Engineer: The site on this phage protein from Pseudomonadota mixes greasy side chains and exposed strand backbone with scattered charges. How does a 64-residue minibinder cover the nonpolar surface while accommodating the polar groups?
The target sequence is MASRLIISIDPGLTGAIAALVDGAPGPVIDMPLQTVGESQEVDARAIALFIRASRDMNPGAAVSGVIERVRAMPPKRGPDGKEERKAGPQSSFNFGDHYGKAKAVFELLGVPYLRAEPASWKRWFGLTNQGKDAARLLAIQRFPSAADQLTRKKDNGRADALLIGLYGDSQLRGGA
The starting binder is MSAYERFRIGFDASEDFDPRIYRDFLKSLYFYIKRYLRENGDDPDLEDLLREVERQIEELEAQE

The predicted pose of the binder on its target:
Amino acid sequence: MASRLIISIDPGLTGAIAALVDGAPGPVIDMPLQTVGESQEVDARAIALFIRASRDMNPGAAVSGVIERVRAMPPKRGPDGKEERKAGPQSSFNFGDHYGKAKAVFELLGVPYLRAEPASWKRWFGLTNQGKDAARLLAIQRFPSAADQLTRKKDNGRADALLIGLYGDSQLRGGA
Amino acid sequence: MSAYERFRIGFDASEDFDPRIYRDFLKSLYFYIKRYLRENGDDPDLEDLLREVERQIEELEAQE
Repeated sequence: MASRLIISIDPGLTGAIAALVDGAPGPVIDMPLQTVGESQEVDARAIALFIRASRDMNPGAAVSGVIERVRAMPPKRGPDGKEERKAGPQSSFNFGDHYGKAKAVFELLGVPYLRAEPASWKRWFGLTNQGKDAARLLAIQRFPSAADQLTRKKDNGRADALLIGLYGDSQLRGGA
Repeated sequence: MSAYERFRIGFDASEDFDPRIYRDFLKSLYFYIKRYLRENGDDPDLEDLLREVERQIEELEAQE
């Protein structure tokens, strides 16, 4: 039986990319970034290199992608009914750009992928309405072999990518 | 394919990354190899590769 290779992506500048091999962690890194002018952007070439390296380390593996679905956030309304806080137009545009880059890499490399709804994978792990640290602490417990890469609060992207990947693996295996 | 060959492919592929990404990937590979050795027992060739990976990480950190 050929191995399963899941490439999972927590999109955005503070996200991450992970490989899971038969449900166990392989390489996990912060979202690769490139500097463009004075800004940082997702580095699509580096995502492609990560996927290629992972495939080459696991010849013959069935490769699938899992990416957390990104949607535009609706504006919040304050007590007076007025728009209180929303992602600014530039911030929303940038997040969509980062998401689009990651999907494009899967598409160009011919990697079939599914989009994991944030509410769905969080509910799957019992993380609904939990703080950001809850996912990281669960990932440490679930993947003790990767714990050394998950020790800091800023590693929440890595933790999310691992859980998103495990969720996606469960969905692909279950036919659900 | 041997464990050494598998991890060697990962190490060699890492050279194509830009330096910050390269270091992040090497650190992840380092922990991946350590886990493999812990779970599967001694492998002298893989232990040598682990030291090579660690040395490369140290060189990259010295440049920063």

Analyst: All structures and binding effects here come from computation, not measurement. The binder's first helix lies along the target helix bearing L49, A53 and M57, while its second crosses the target strand around P27 to I29 and reaches S145 and Q149. Each candidate is compared with the incumbent, the best design so far.

Engineer: Determine whether binding rises after K27->E in the binder's second helix.

Analyst: No, predicted binding stays flat. Neither lysine nor glutamate keeps a steady contact with the target, which probably explains why reversing the charge matters so little.

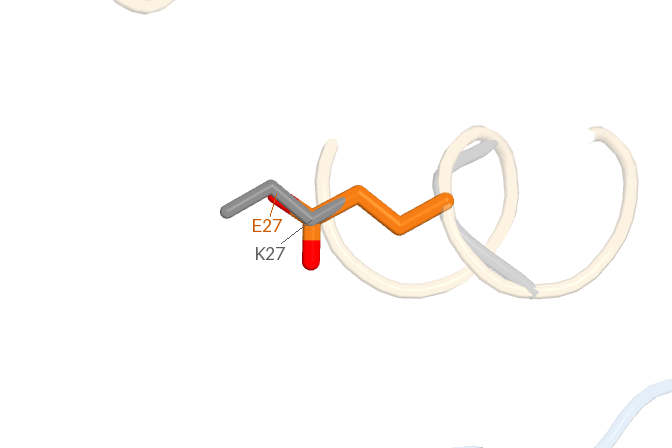
Binder K27->E, with no target residue near enough to draw; close-ups show the old side chain gray, the new one orange and target residues blue. Throughout, dashed lines are the polar contacts of just the one model drawn; the text goes by what most predictions agree on, which may be fewer bonds.

Engineer: Should Y32->V, in the same helix, be avoided?

Analyst: Not necessarily; it's predicted to be neutral. Tyrosine rests against target G26, P27 and M57. Valine keeps the strand contacts but falls short of M57, and binder R6 loses its hydrogen bond to target N58. A smaller nonpolar group seems sufficient, but the incumbent stays.

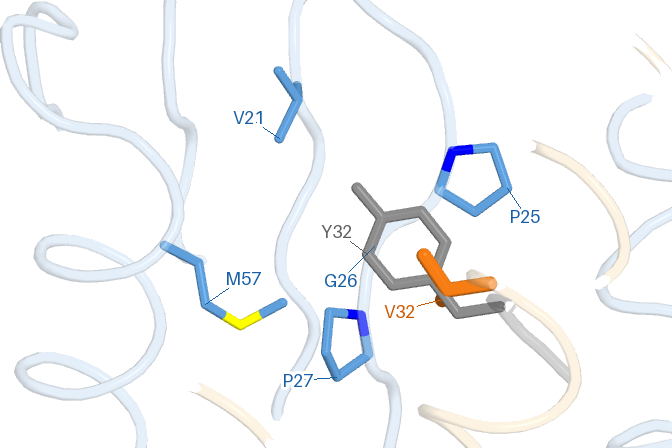
Binder Y32->V with target V21, P25, G26, P27 and M57.

Engineer: Categorise D24->A, also in the second helix: affinity-enhancing, affinity-reducing or affinity-neutral.

Analyst: Strongly affinity-reducing, by prediction. Aspartate lies against target I29, hydrogen-bonds to the backbone of target D30 despite that residue's like charge, and forms a salt bridge with target R158. Alanine only grazes I29, and binder A13 loses touch with target A53. The carboxylate may help seat the helix along the strand.

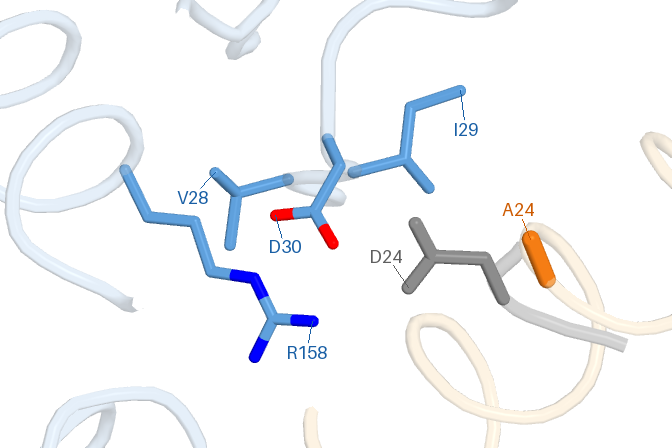
Binder D24->A with target V28, I29, D30 and R158.

Engineer: Does binding rise after R38->L, further along that helix?

Analyst: No, it stays level in the model. Arginine merely brushes target S145 and leucine has no lasting contact, so there appears to be little at stake.

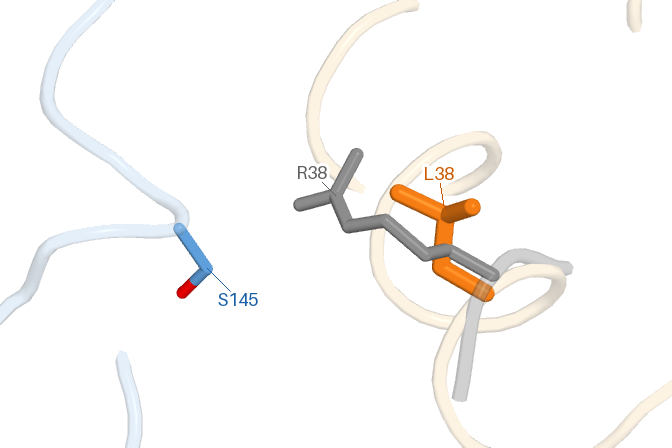
Binder R38->L beside target S145.

Engineer: Should the combination of A13->R, F17->M and D24->E be avoided?

Analyst: Yes, predicted binding drops. In the first helix, R13 keeps the contact with target A53 and gains a salt bridge to target D56, but approaches the like charge of target R52. In the following loop, F17 touches target A46, L49 and F50, whereas methionine reaches only L49. E24 preserves the aspartate's interactions. Binder R6 also loses target N58, and binder F25 loses target I29. Reduced nonpolar coverage is a plausible cause, though no substitution is isolated.

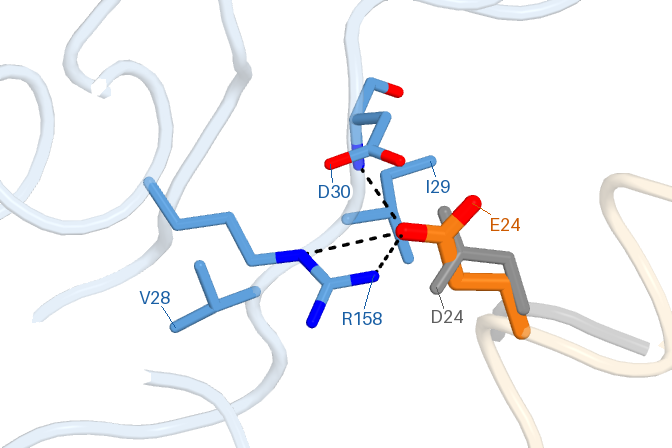
Binder D24->E with target V28, I29, D30 and R158.

Engineer: How would you categorise F7->G in the first helix?

Analyst: Affinity-reducing, with a large predicted loss. Phenylalanine leans on target M57; with glycine that contact disappears and the binder adopts a different pose. Glycine removes a big nonpolar group and favors helices poorly, so the binder's own structure may suffer too.

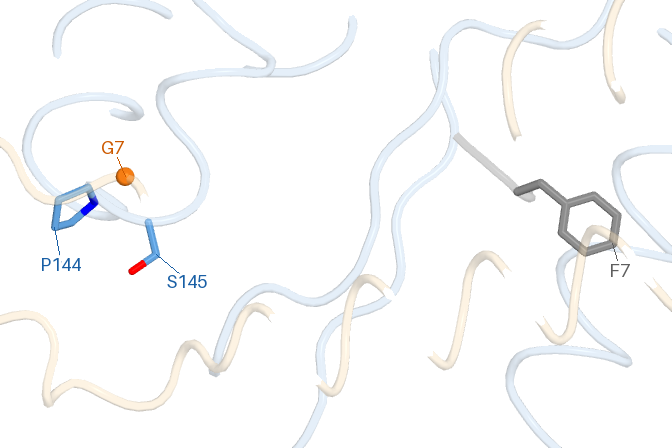
Binder F7->G near target P144 and S145, with the old binder laid onto the new pose.

Engineer: Determine whether binding rises after R35->A in the second helix.

Analyst: Yes, predicted binding rises, and this candidate becomes the incumbent. Arginine hydrogen-bonds to target S145 and the backbone of target P25, whereas alanine simply sits against S145. Binder R6 loses its bond to target N58, and binder D24 loses its bonds to target D30 and R158. These losses don't explain a gain. Perhaps alanine steadies the helix and avoids the cost of confining a long, charged side chain.

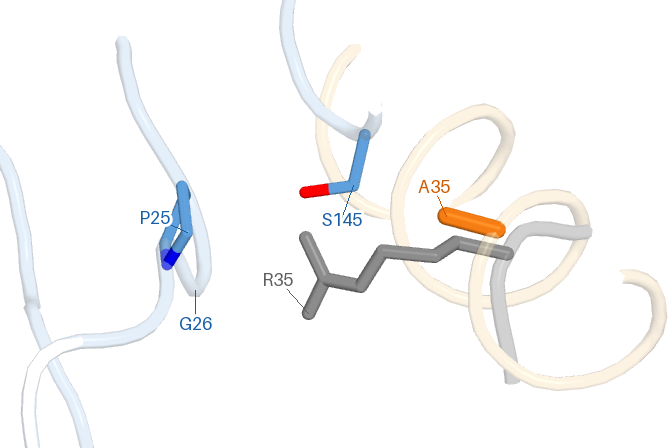
Binder R35->A with target P25, G26 and S145.

Engineer: Should S28->M, in the middle of that helix, be avoided?

Analyst: Yes, predicted binding drops sharply, and the binder has no reliable placement. Serine nestles against target P27 and V28, hydrogen-bonding to the V28 backbone and to target Q149. Methionine lacks the hydroxyl and is probably too long for the space.

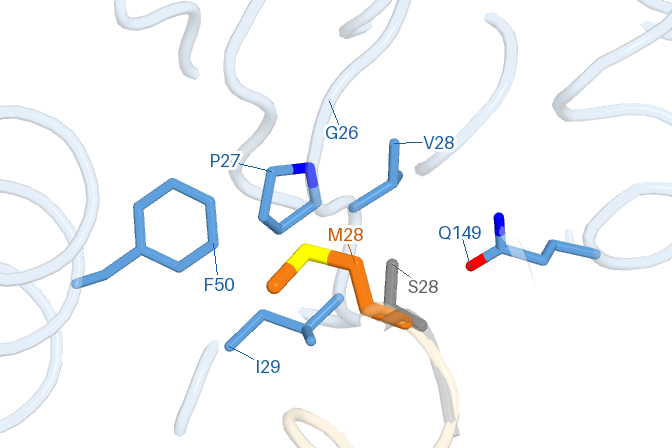
Binder S28->M laid onto the earlier pose, with target P27, V28, I29 and Q149.

Engineer: Categorise R6->K, F31->K and L46->I together.

Analyst: Affinity-neutral in the prediction, so the incumbent stands. Binder K6 keeps arginine's contact with target M57 and bonds to target N58. Like the phenylalanine before it, K31 lies against target D148 and Q149, and it adds a salt bridge to D148. Binder position 46, in the third helix, has no steady target contact either way. Binder Y32 gains target P25 while binder F7 loses target M57, so gains and losses may cancel.

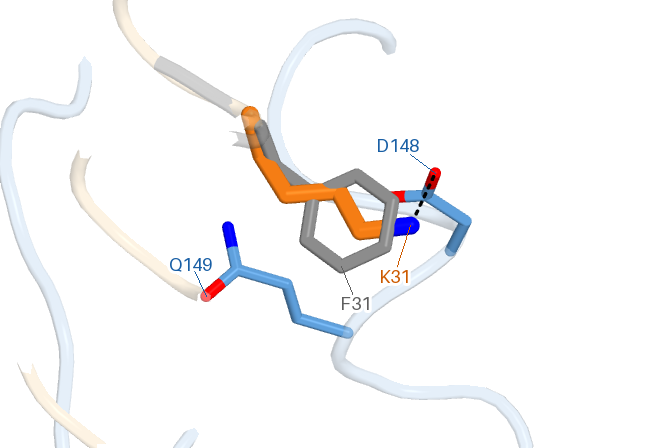
Binder F31->K with target D148 and Q149.

Engineer: Does binding rise with R6->F, S28->I and Y32->K?

Analyst: No, it is predicted to fall steeply, and the complex is too uncertain to read new contacts. The original residues cover target M57 and the strand from G26 to V28. Isoleucine removes the serine hydroxyl, and lysine brings charge to a nonpolar patch. The methionine result makes binder position 28 a suspect, but all these substitutions could contribute.

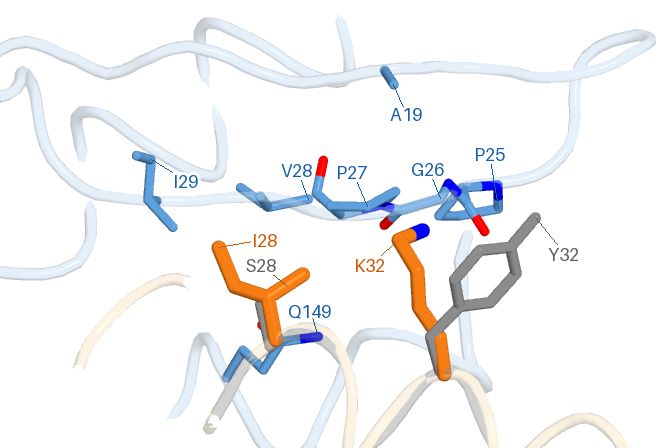
Binder Y32->K and S28->I laid onto the earlier pose, with target G26, P27, V28 and Q149.

Engineer: Should G10->N in the first helix be avoided?

Analyst: Yes, the predicted loss is large, with no trustworthy binding arrangement. Glycine makes only glancing contact with target M57. Having no side chain may let the binder and target helices approach closely, where asparagine would crowd them.

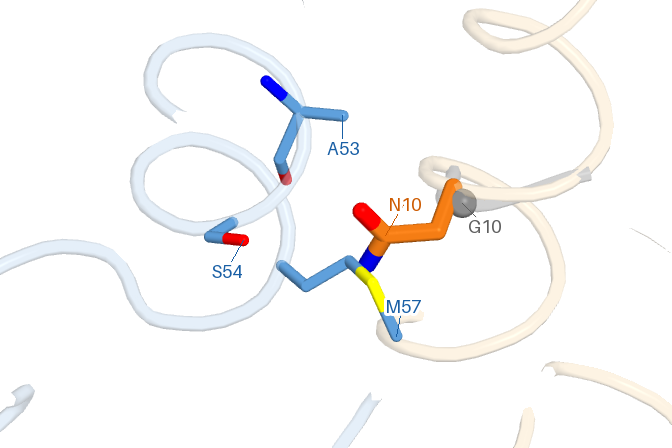
Binder G10->N laid onto the earlier pose, with target A53, S54 and M57.

Engineer: Categorise the set D24->I, S28->F and F31->Y.

Analyst: Heavily affinity-reducing, as modelled, and the binder's position is unresolved. In the incumbent, D24 touches target I29, S28 bonds to target V28 and Q149, and F31 covers target D148 and Q149. Replacing small polar groups with bulky nonpolar ones probably disrupts the fit along the strand, though the effects can't be separated.

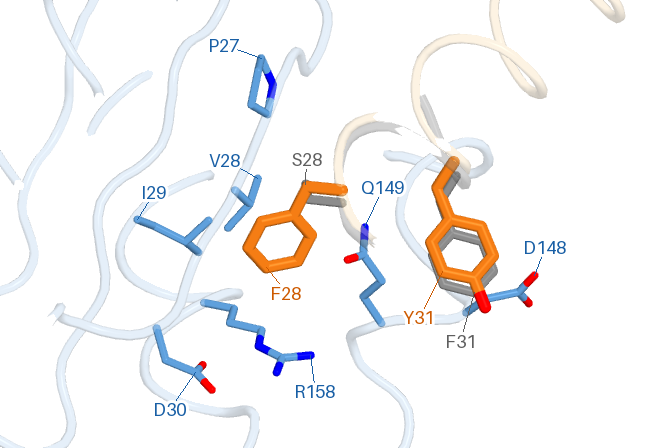
Binder S28->F and F31->Y with target P27, V28, D148 and Q149.

Engineer: Determine whether binding rises after I9->A in the first helix.

Analyst: Yes, it rises in the prediction, making this the incumbent. Isoleucine touches target D56 and M57; alanine keeps only D56. Binder F25 shifts from target I29 to A53, binder S28 eases off target V28, and binder D24 moves away from the like charge of target D30. The smaller, helix-friendly residue may let the binder settle more comfortably.

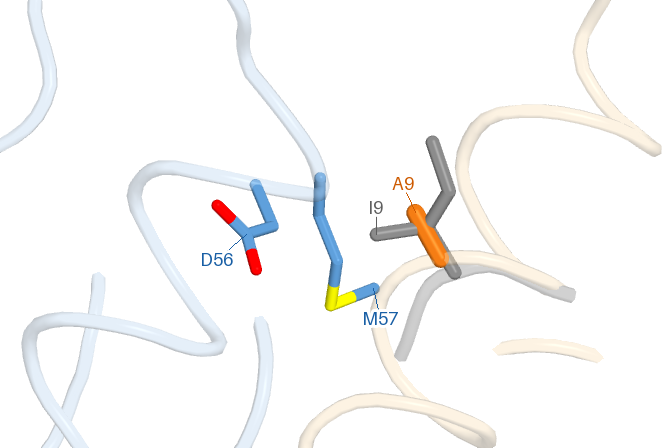
Binder I9->A with target D56 and M57.

Engineer: Should D24->W be avoided?

Analyst: Yes, computed binding drops a long way, and no dependable pose emerges. The incumbent's aspartate now contacts only target I29, yet a large aromatic ring is a poor replacement. Since alanine also fares badly, size alone is unlikely to be the explanation; the position seems to prefer a polar, perhaps acidic, group.

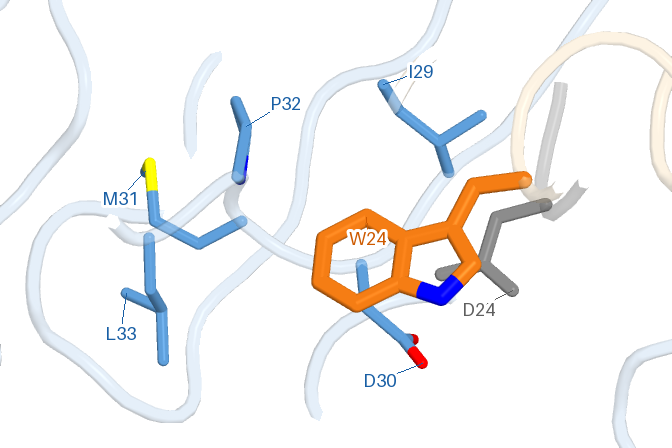
Binder D24->W with target I29, D30, M31, P32 and L33.

Engineer: Which category fits A13->S?

Analyst: Affinity-neutral, by prediction. Serine keeps alanine's contact with target A53, bonds to target D56 and adds a backbone hydrogen bond to target R52. Such bonds may only replace those made with water. The incumbent keeps alanine.

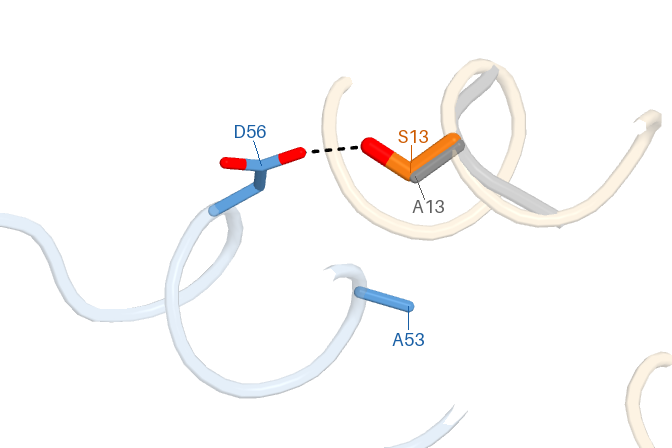
Binder A13->S with target A53 and D56.

Engineer: Does binding rise after F31->T?

Analyst: No, predicted binding holds steady, and the incumbent remains. The ring's contact with target D148 and Q149 gives way to light touches on target S145, A146 and Q149. Binder D24 regains its bonds to target D30 and R158, along with the nearby like charge, while binder F7 and Y32 lose target M57. This polar edge apparently doesn't require an aromatic residue.

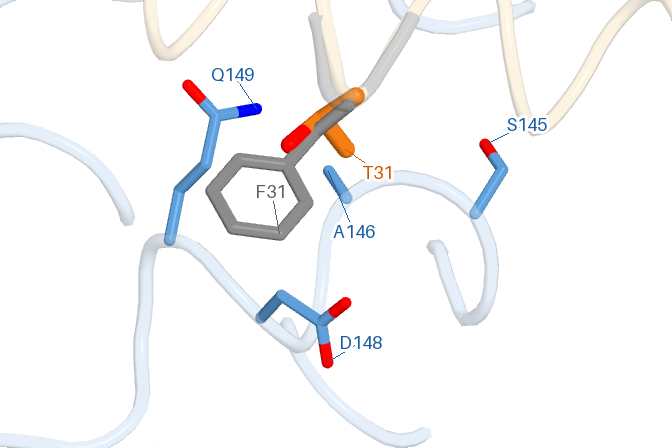
Binder F31->T with target S145, A146, D148 and Q149.

Engineer: Should D16->P, at the end of the first helix, be avoided?

Analyst: Yes, predicted binding falls severely, leaving the docking uncertain. Aspartate lies against target L49, and its backbone hydrogen-bonds to target R45. Proline restricts the backbone and lacks an amide hydrogen, so it probably distorts this turn.

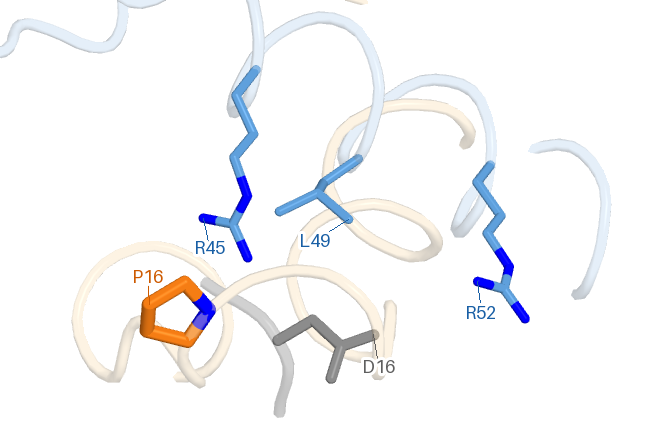
Binder D16->P laid onto the earlier pose, with target R45, L49 and R52.

Engineer: Categorise R6->K, D16->A and L50->K together.

Analyst: Affinity-enhancing in the prediction, and this candidate becomes the incumbent. Binder K6 keeps target M57 and adds a hydrogen bond to target N58. A16 retains the backbone bond to target R45 and the contact with target L49, suggesting that neither needs the carboxylate. Binder position 50, in the third helix, has no steady target contact before or after, and binder S28 loses contact with target P27. No single substitution can take the credit, particularly as R6->K also appears in a neutral candidate.

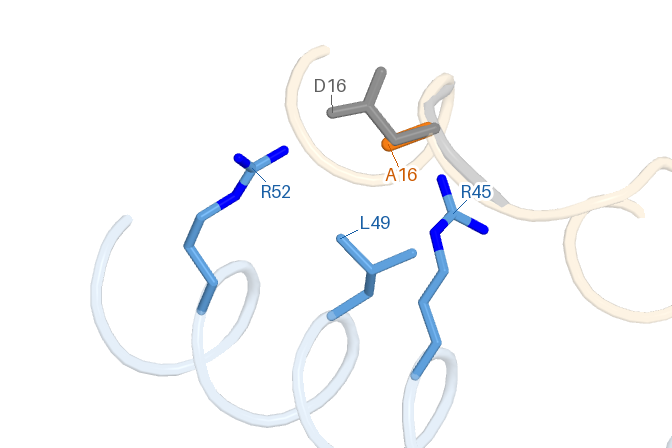
Binder D16->A with target R45, L49 and R52.

Engineer: Which design is best overall?

Analyst: That candidate, which carries R6->K, I9->A, D16->A, R35->A and L50->K. Its interface is confidently modelled, and its predicted binding is far better than the starting design's.
Its sequence is MSAYEKFRAGFDASEAFDPRIYRDFLKSLYFYIKAYLRENGDDPDLEDLKREVERQIEELEAQE

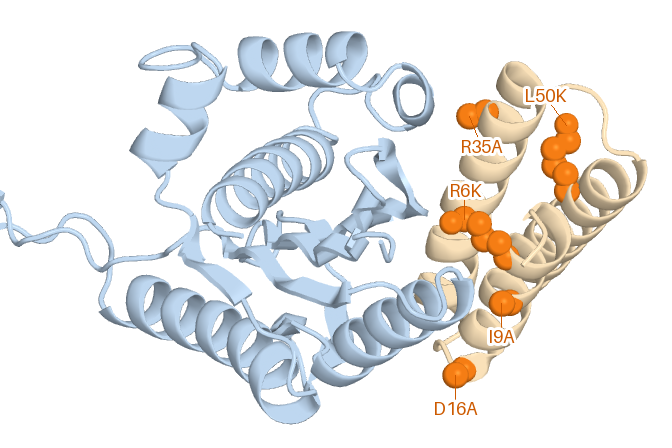
The final complex, target pale blue and binder pale orange, with side chains that differ from the start as orange spheres.

Engineer: What does this target want from a binder?

Analyst: The predictions favor nonpolar coverage of the target's helix and strand, with small residues where the chains come close. Binder F17 and F25 cover the patch around target F50, while F7, L29 and Y32 gather around target M57, although valine is tolerated at binder position 32.

On the binder, they favor glycine at 10, alanine at 9 and 35, and alanine or serine at 13. Serine suits 28, where it bonds to the target's V28 backbone and Q149. Aspartate remains the best-supported choice at 24, although the final model shows no steady contact to explain that. Lysine at 6 and alanine at 16 are supported as part of a combination, while 27, 31 and 38 appear permissive.

The predictions argue against bulk at binder positions 10 and 28, nonpolar replacements at 24, glycine at 7 and proline at 16. They favor a comfortable fit over simply adding hydrogen bonds or salt bridges.